Interviewer: What stands out at this site on the small ribosomal subunit protein bS18?

Designer: A phenylalanine near the target's C-terminus, which several binder side chains gather around. All the structures and binding effects we discuss are predicted by computation, and none is measured.

Interviewer: Here is the target: MSEEATTSTAPGAPVGNGPARRPFFRRRKVCPFSGAGSPKIDYKDVKLLQRYISERGKIVPSRITAVSQKKQRELAKAIKRARFLALLPYVVK

And the starting design, a 79-residue minibinder: GGDEEEGREVTSKEFKAYLKENGRYESLERSLKRKAKTSPFVARVYKNFKKVVTDPSFSFKKSDKEEYMNLFIDIVNSQ

Predicted starting complex, target first:
Amino acid sequence: MSEEATTSTAPGAPVGNGPARRPFFRRRKVCPFSGAGSPKIDYKDVKLLQRYISERGKIVPSRITAVSQKKQRELAKAIKRARFLALLPYVVK
Amino acid sequence: GGDEEEGREVTSKEFKAYLKENGRYESLERSLKRKAKTSPFVARVYKNFKKVVTDPSFSFKKSDKEEYMNLFIDIVNSQ
Repeated sequence: MSEEATTSTAPGAPVGNGPARRPFFRRRKVCPFSGAGSPKIDYKDVKLLQRYISERGKIVPSRITAVSQKKQRELAKAIKRARFLALLPYVVK
Repeated sequence: GGDEEEGREVTSKEFKAYLKENGRYESLERSLKRKAKTSPFVARVYKNFKKVVTDPSFSFKKSDKEEYMNLFIDIVNSQ
């Protein structure tokens, strides 16, 4: 009896939507600012900040970005400072 | 005004006076202007600095006054 790949299914739960659970590596479950080698939140790093701002200029919710609550506060402060300094360009797209 | 609430705004004229009272206006203006010649990043900051101290339509929260002065100082010191 050879079974491979039973890791996607918990014992005792025979049904699961196995294929849909990992269509792409959904690696955004971890805060991108945590851990060694992670980028620092810095108001001067405009390209970094722009990744977390929507086209309408709102900060992308942490539910979407996986940013921790602590880092979300730091991100919001950095964005506020960058906006005051006019470092964040107005982007229509 | 006759507004006693927190969150009163600071105008460009008031911010310029604040920088002068702290002995920072001339040094910041000179340093930002000089560094703007060699750094596009500082050139954008200097353009904004001139706007926030001269544009009569510009204002911001009074509670942010010191923080925003320190941002300009930080940029001069780091760039």

How do they meet?

Designer: That phenylalanine is the target's Phe84, met by the binder's Val52, Phe58, Phe60, Tyr68 and Phe72. The binder's third helix runs past the target's Leu85, Ala86 and Leu87. Its fourth helix rests against the target's Tyr43 and Leu85 and forms salt bridges with its Lys44, Lys80 and Arg81.

Interviewer: Each step changes the best design so far and is compared with it. What does E67Y do, in the binder's fourth helix?

Designer: It is inferior by the score and is dropped. The binder's Glu67 lies against the target's Arg81 and forms a salt bridge with it. Tyrosine has no negative charge to offer, which may be the problem, but the variant cannot be placed on the target reliably enough to show its contacts.

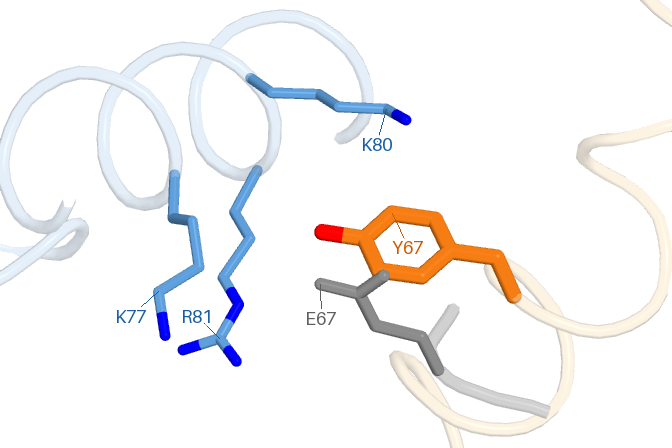
E67Y beside the target's Lys77, Lys80 and Arg81, with the old side chain in gray, the new one in orange and target residues in blue. The close-ups each come from a single predicted structure, whose polar contacts are dashed; the discussion ignores those that don't recur across predictions.

Interviewer: How about V45S together with F60W?

Designer: By the score, the pair is inferior. The binder's Val45, in the third helix, only grazes the target's Leu85 and Leu87, while its Phe60, on the second strand, rests on Phe84. One swap adds polarity near leucines and the other adds bulk. The resulting pose is uncertain, and neither swap can be blamed alone.

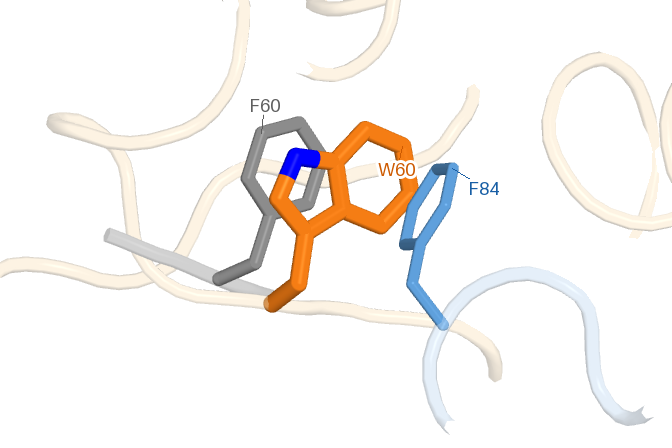
F60W with the target's Phe84.

Interviewer: And R44K, in the third helix?

Designer: The two are level by the score, so arginine stays. The binder's Arg44 hydrogen-bonds to the backbone of the target's Ala86 and Leu87 and leans on Leu87. Lysine keeps the charge but merely brushes Leu85 and Leu87. Those hydrogen bonds seem to add little to predicted binding here.

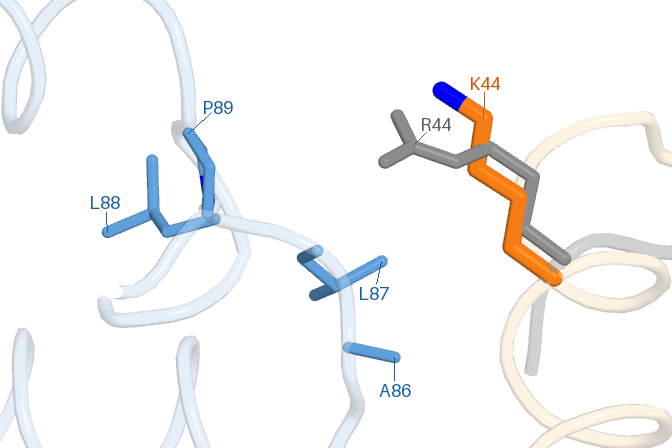
R44K near the target's Ala86, Leu87, Leu88 and Pro89.

Interviewer: What comes of V45L?

Designer: The score is about unchanged, and the swap is not kept. The longer leucine settles against the target's Leu85 and Leu87, which valine scarcely reaches. Meanwhile the binder's Asp74 loses its salt bridge to the target's Lys44, so gain and loss may cancel.

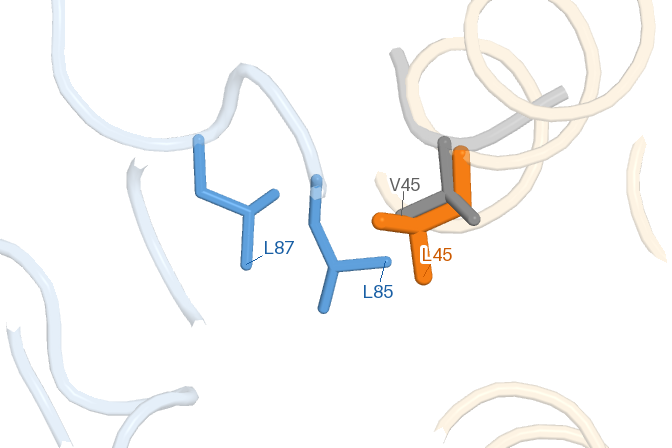
V45L with the target's Leu85 and Leu87.

Interviewer: Over in the fourth helix, how does L71Y fare?

Designer: It comes out far inferior by the score. The binder's Leu71 fits among the target's Tyr43, Arg81 and Leu85. A rigid ring with a polar tip may suit that space poorly, though the variant yields no dependable pose to check this against.

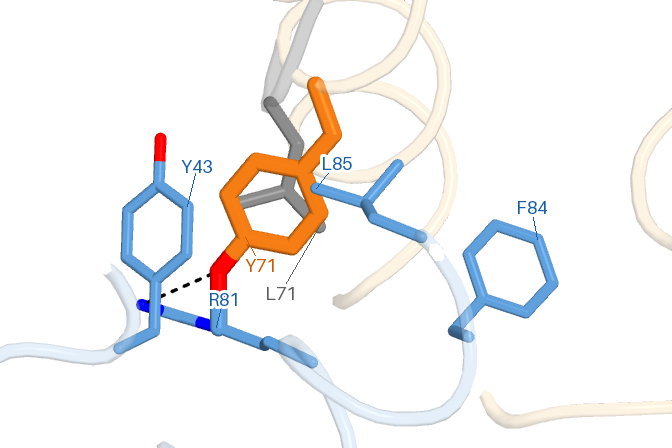
L71Y among the target's Tyr43, Arg81, Phe84 and Leu85.

Interviewer: What about D74F, one turn along?

Designer: The score rates it inferior, so aspartate remains. The binder's Asp74 has a hydrogen bond to the target's Tyr43 and a salt bridge to its Lys44. A phenylalanine side chain can make neither, which plausibly explains the drop. Where this variant sits on the target is unclear.

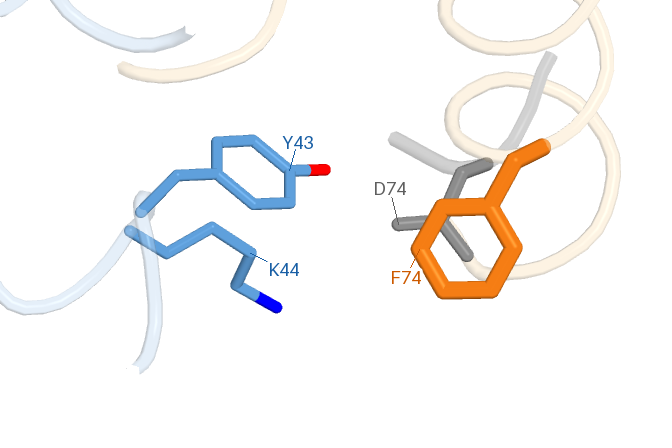
D74F next to the target's Tyr43 and Lys44.

Interviewer: And its neighbor, with I75Y?

Designer: That one is superior by the score and becomes the best design so far. The binder's Ile75 touches the target's Tyr43 and Leu85. Tyr75 spreads across the target's Lys44, Leu85 and Leu87 and has a backbone hydrogen bond with Tyr43. The binder's Ser78 also comes to rest on that lysine. The ring probably helps by covering both the leucines and the lysine's hydrocarbon stem.

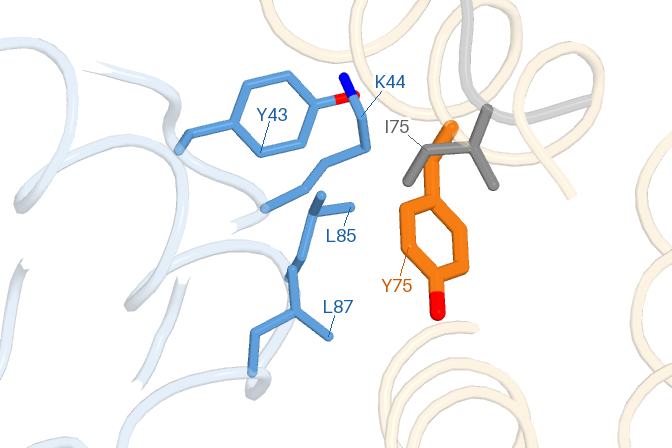
I75Y with the target's Tyr43, Lys44, Leu85 and Leu87.

Interviewer: With Tyr75 in place, what does F41M do in the third helix?

Designer: It gives a superior design by the score, and Met41 is carried forward. Old and new side chains both lie against the target's Leu87, and the binder's Arg44 loses its hydrogen bond to that leucine's backbone. Flexible methionine might fit more comfortably than a ring, but the contacts don't explain the gain.

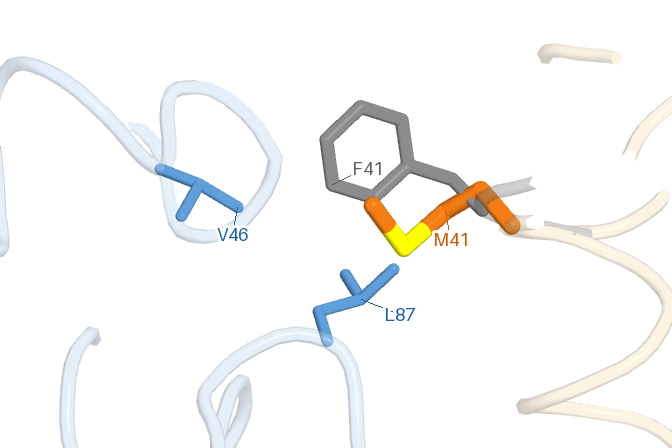
F41M near the target's Val46 and Leu87.

Interviewer: How does E67K turn out?

Designer: Inferior by the score, so it is set aside. The binder's Glu67 pairs with the target's Arg81, whereas lysine finds no lasting partner. It brings a positive charge to a positive patch. Taken with the tyrosine result, this suggests the position needs an acid.

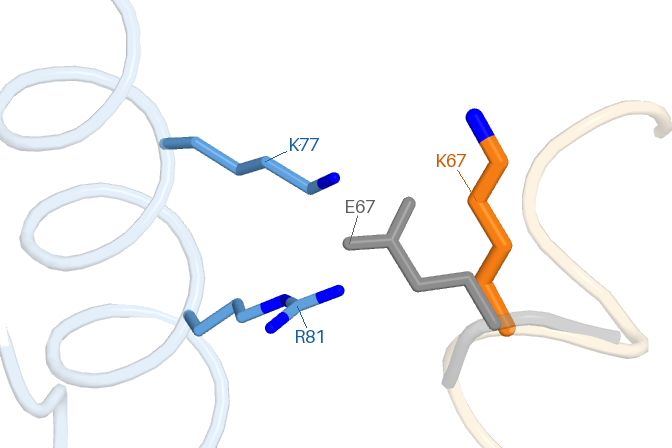
E67K beside the target's Lys77 and Arg81.

Interviewer: What happens with Y75I, now that Met41 is present?

Designer: By the score it is far inferior, and tyrosine stays. Isoleucine holds on to the target's Lys44 alone, giving up Leu85, Leu87 and the backbone hydrogen bond with Tyr43. Swaps in both directions therefore favor tyrosine, probably for its wider reach.

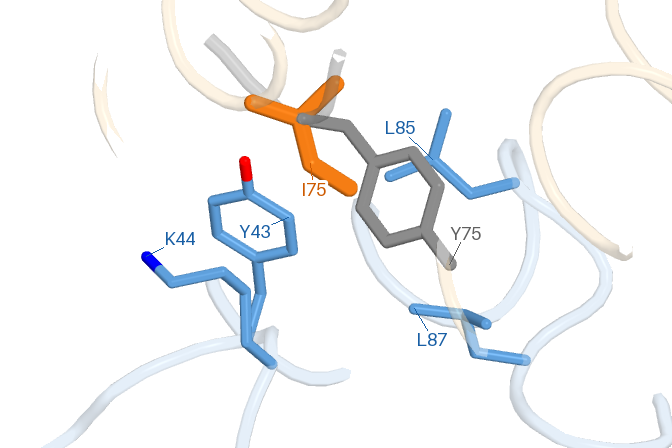
Y75I with the target's Tyr43, Lys44, Leu85 and Leu87.

Interviewer: What about N48R in the third helix, combined with E67D?

Designer: Together they are superior by the score, and both join the best design so far. The binder's Asn48 hydrogen-bonds to the backbone of the target's Phe84 and touches Leu85 and Ala86. Arg48 keeps all that and adds a bond to the backbone of Arg83. Arginine is long and has several hydrogen-bond donors, which suits carbonyls exposed at the end of a helix. The binder's Asp67, though shorter than glutamate, preserves the salt bridge to the target's Arg81. The credit can't be divided between them.

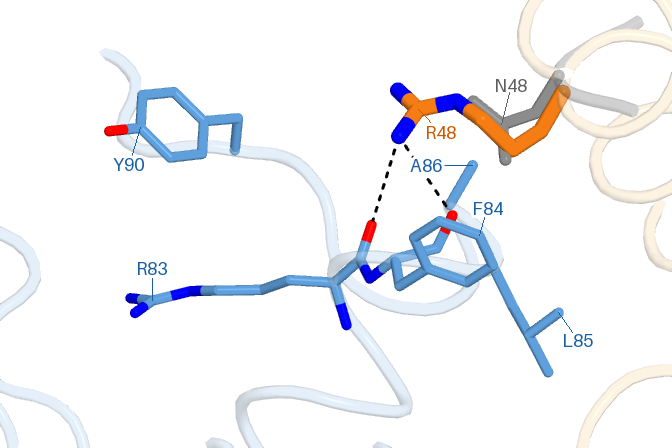
N48R with the target's Arg83, Phe84, Leu85, Ala86 and Tyr90.

Interviewer: And T11S, on the binder's first strand?

Designer: The score puts it on a par with the best design so far, which keeps threonine. Neither side chain makes sustained contact with the target, so a small change here would be expected to matter little.

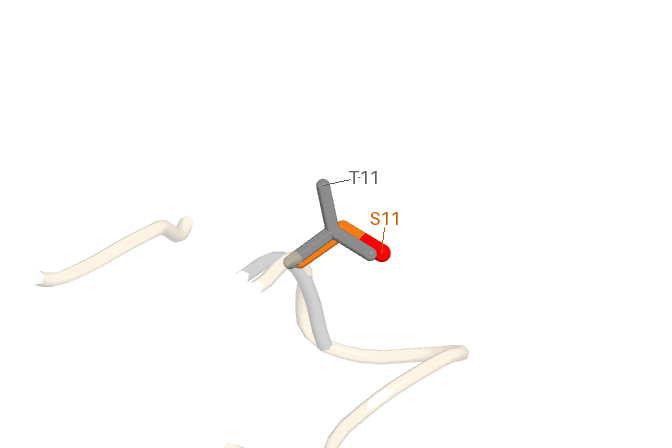
T11S, with no target residue near enough to draw.

Interviewer: How do M41I and R48Y do as a pair?

Designer: They are far inferior by the score and are discarded. The binder's Ile41 hardly reaches the target's Leu87, where methionine sits against it. Its Tyr48 keeps only the contact with the target's Ala86, losing Leu85 and the backbone hydrogen bonds to Arg83 and Phe84. This step alone can't say which swap costs more.

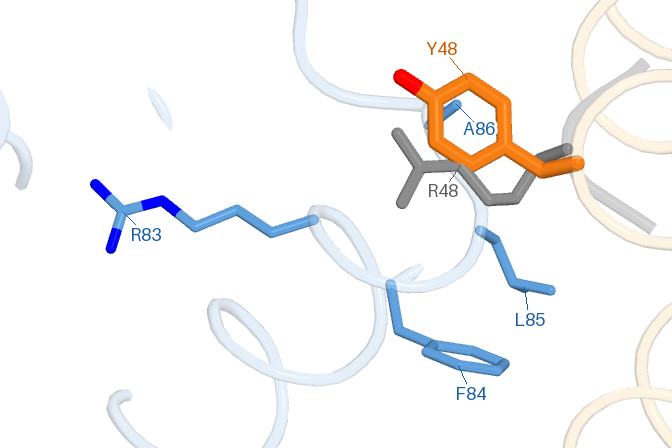
R48Y near the target's Arg83, Phe84, Leu85 and Ala86.

Interviewer: Then what does R48Y do by itself?

Designer: It too is far inferior by the score, so Arg48 stays. The ring lies against the target's Phe84 and Ala86, but both backbone hydrogen bonds and the Leu85 contact are gone. This swap is enough for a large drop without M41I, and aromatic contact seems a poor substitute for those bonds.

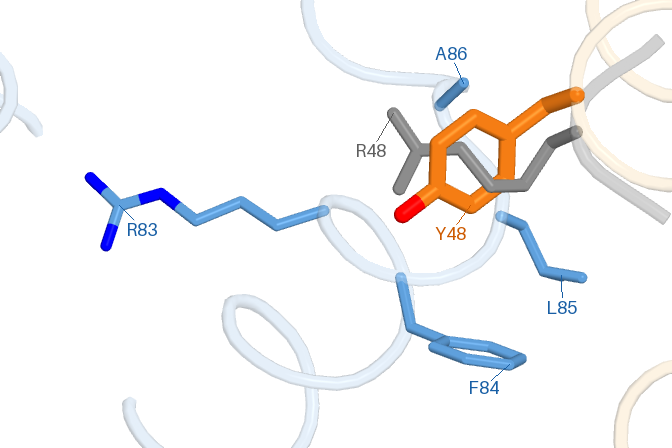
R48Y as a single swap, with the target's Arg83, Phe84, Leu85 and Ala86.

Interviewer: How does D74F fare on the present design?

Designer: Once again the score finds it inferior. Phenylalanine just skims the target's Tyr43, in place of aspartate's hydrogen bond to it and salt bridge to Lys44. The binder's Tyr75 also loses its backbone hydrogen bond with Tyr43, so the acid may help keep its neighbor seated.

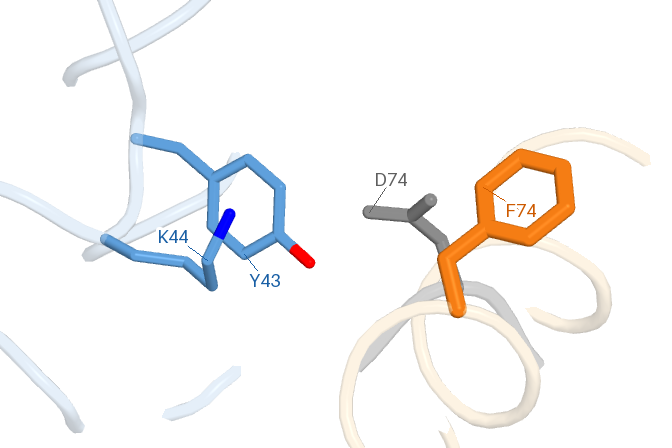
D74F with the target's Tyr43 and Lys44.

Interviewer: And L71Y along with D74M?

Designer: That combination is far inferior by the score and is not adopted. The binder's Tyr71 keeps the target's Arg81 and Leu85 but trades Tyr43 for Phe84. Met74 loses both polar links and only brushes Tyr43. Elsewhere in the binder, Phe58 leaves Phe84, Asp67 loses its salt bridge to Arg81, and Tyr75 touches Tyr43 without its backbone hydrogen bond. The ring may be crowding the interface, as its earlier result would also suggest, but the two swaps aren't separated here.

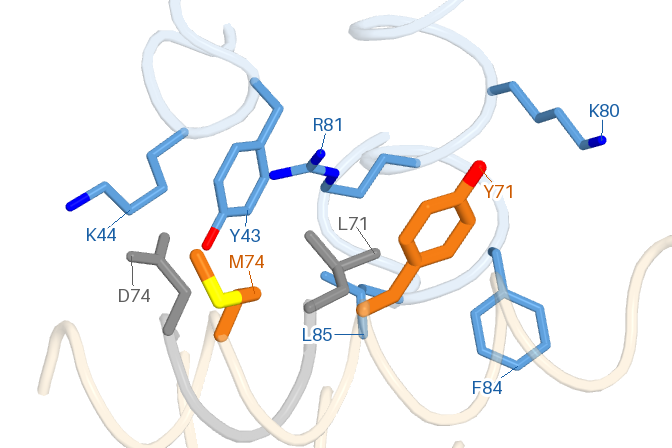
L71Y and D74M among the target's Tyr43, Lys44, Lys80, Arg81, Phe84 and Leu85.

Interviewer: What about R48M with Y68E?

Designer: The score marks them as far inferior, and no trustworthy pose emerges. Methionine's side chain cannot donate the hydrogen bonds that the binder's Arg48 gives to the target's backbone. Glutamate puts a charge where the binder's Tyr68 rests on the target's Phe84. Either change, or both, could be responsible.

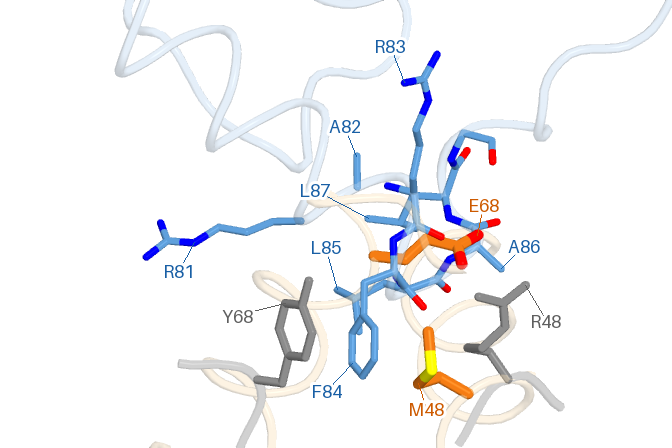
R48M and Y68E, overlaid on the earlier design's pose, beside the target's stretch from Arg81 to Leu88.

Interviewer: Which design is best overall?

Designer: The one carrying F41M, N48R, E67D and I75Y. It is far superior to the start by the score, and its interface is predicted with confidence.

Its sequence is: GGDEEEGREVTSKEFKAYLKENGRYESLERSLKRKAKTSPMVARVYKRFKKVVTDPSFSFKKSDKEDYMNLFIDYVNSQ

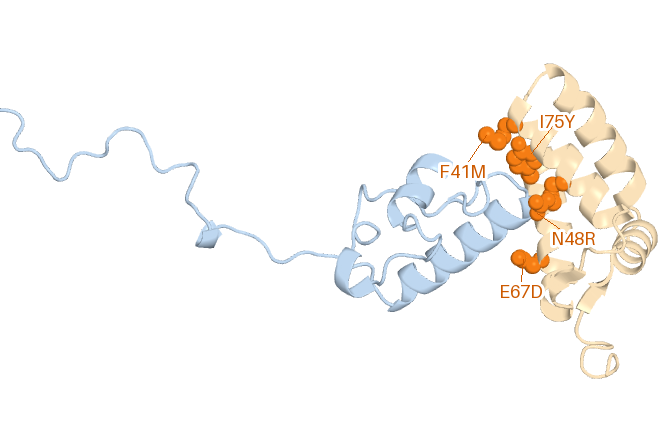
The whole final complex, with the target in pale blue, the binder in pale orange and the side chains that differ from the start as orange spheres.

Interviewer: So what does this target want from a binder?

Designer: The predictions favor a nonpolar core with polar anchors around it. The binder's Val52, Phe58, Tyr68 and Phe72 enclose the target's Phe84, though none is tested singly. At binder position 71 they prefer leucine, fitted among the target's Tyr43, Arg81 and Leu85. At 75 they prefer tyrosine, spanning the target's Lys44, Leu85 and Leu87, and at 41 methionine, against Leu87.

For anchors, they favor a hydrogen-bond donor at binder position 48, with arginine reaching the backbone of the target's Arg83 and Phe84. Acids at binder positions 67 and 74 pair with the target's Arg81 and Lys44, while Asp64 meets its Lys80 throughout the comparison of starting and final designs. Positions 11, 44 and 45 tolerate the conservative swaps tried.

The predictions argue against tyrosine at 48 or 71, a return to isoleucine at 75, and replacing the acid at 67 or 74 with an aromatic ring, or the one at 67 with lysine.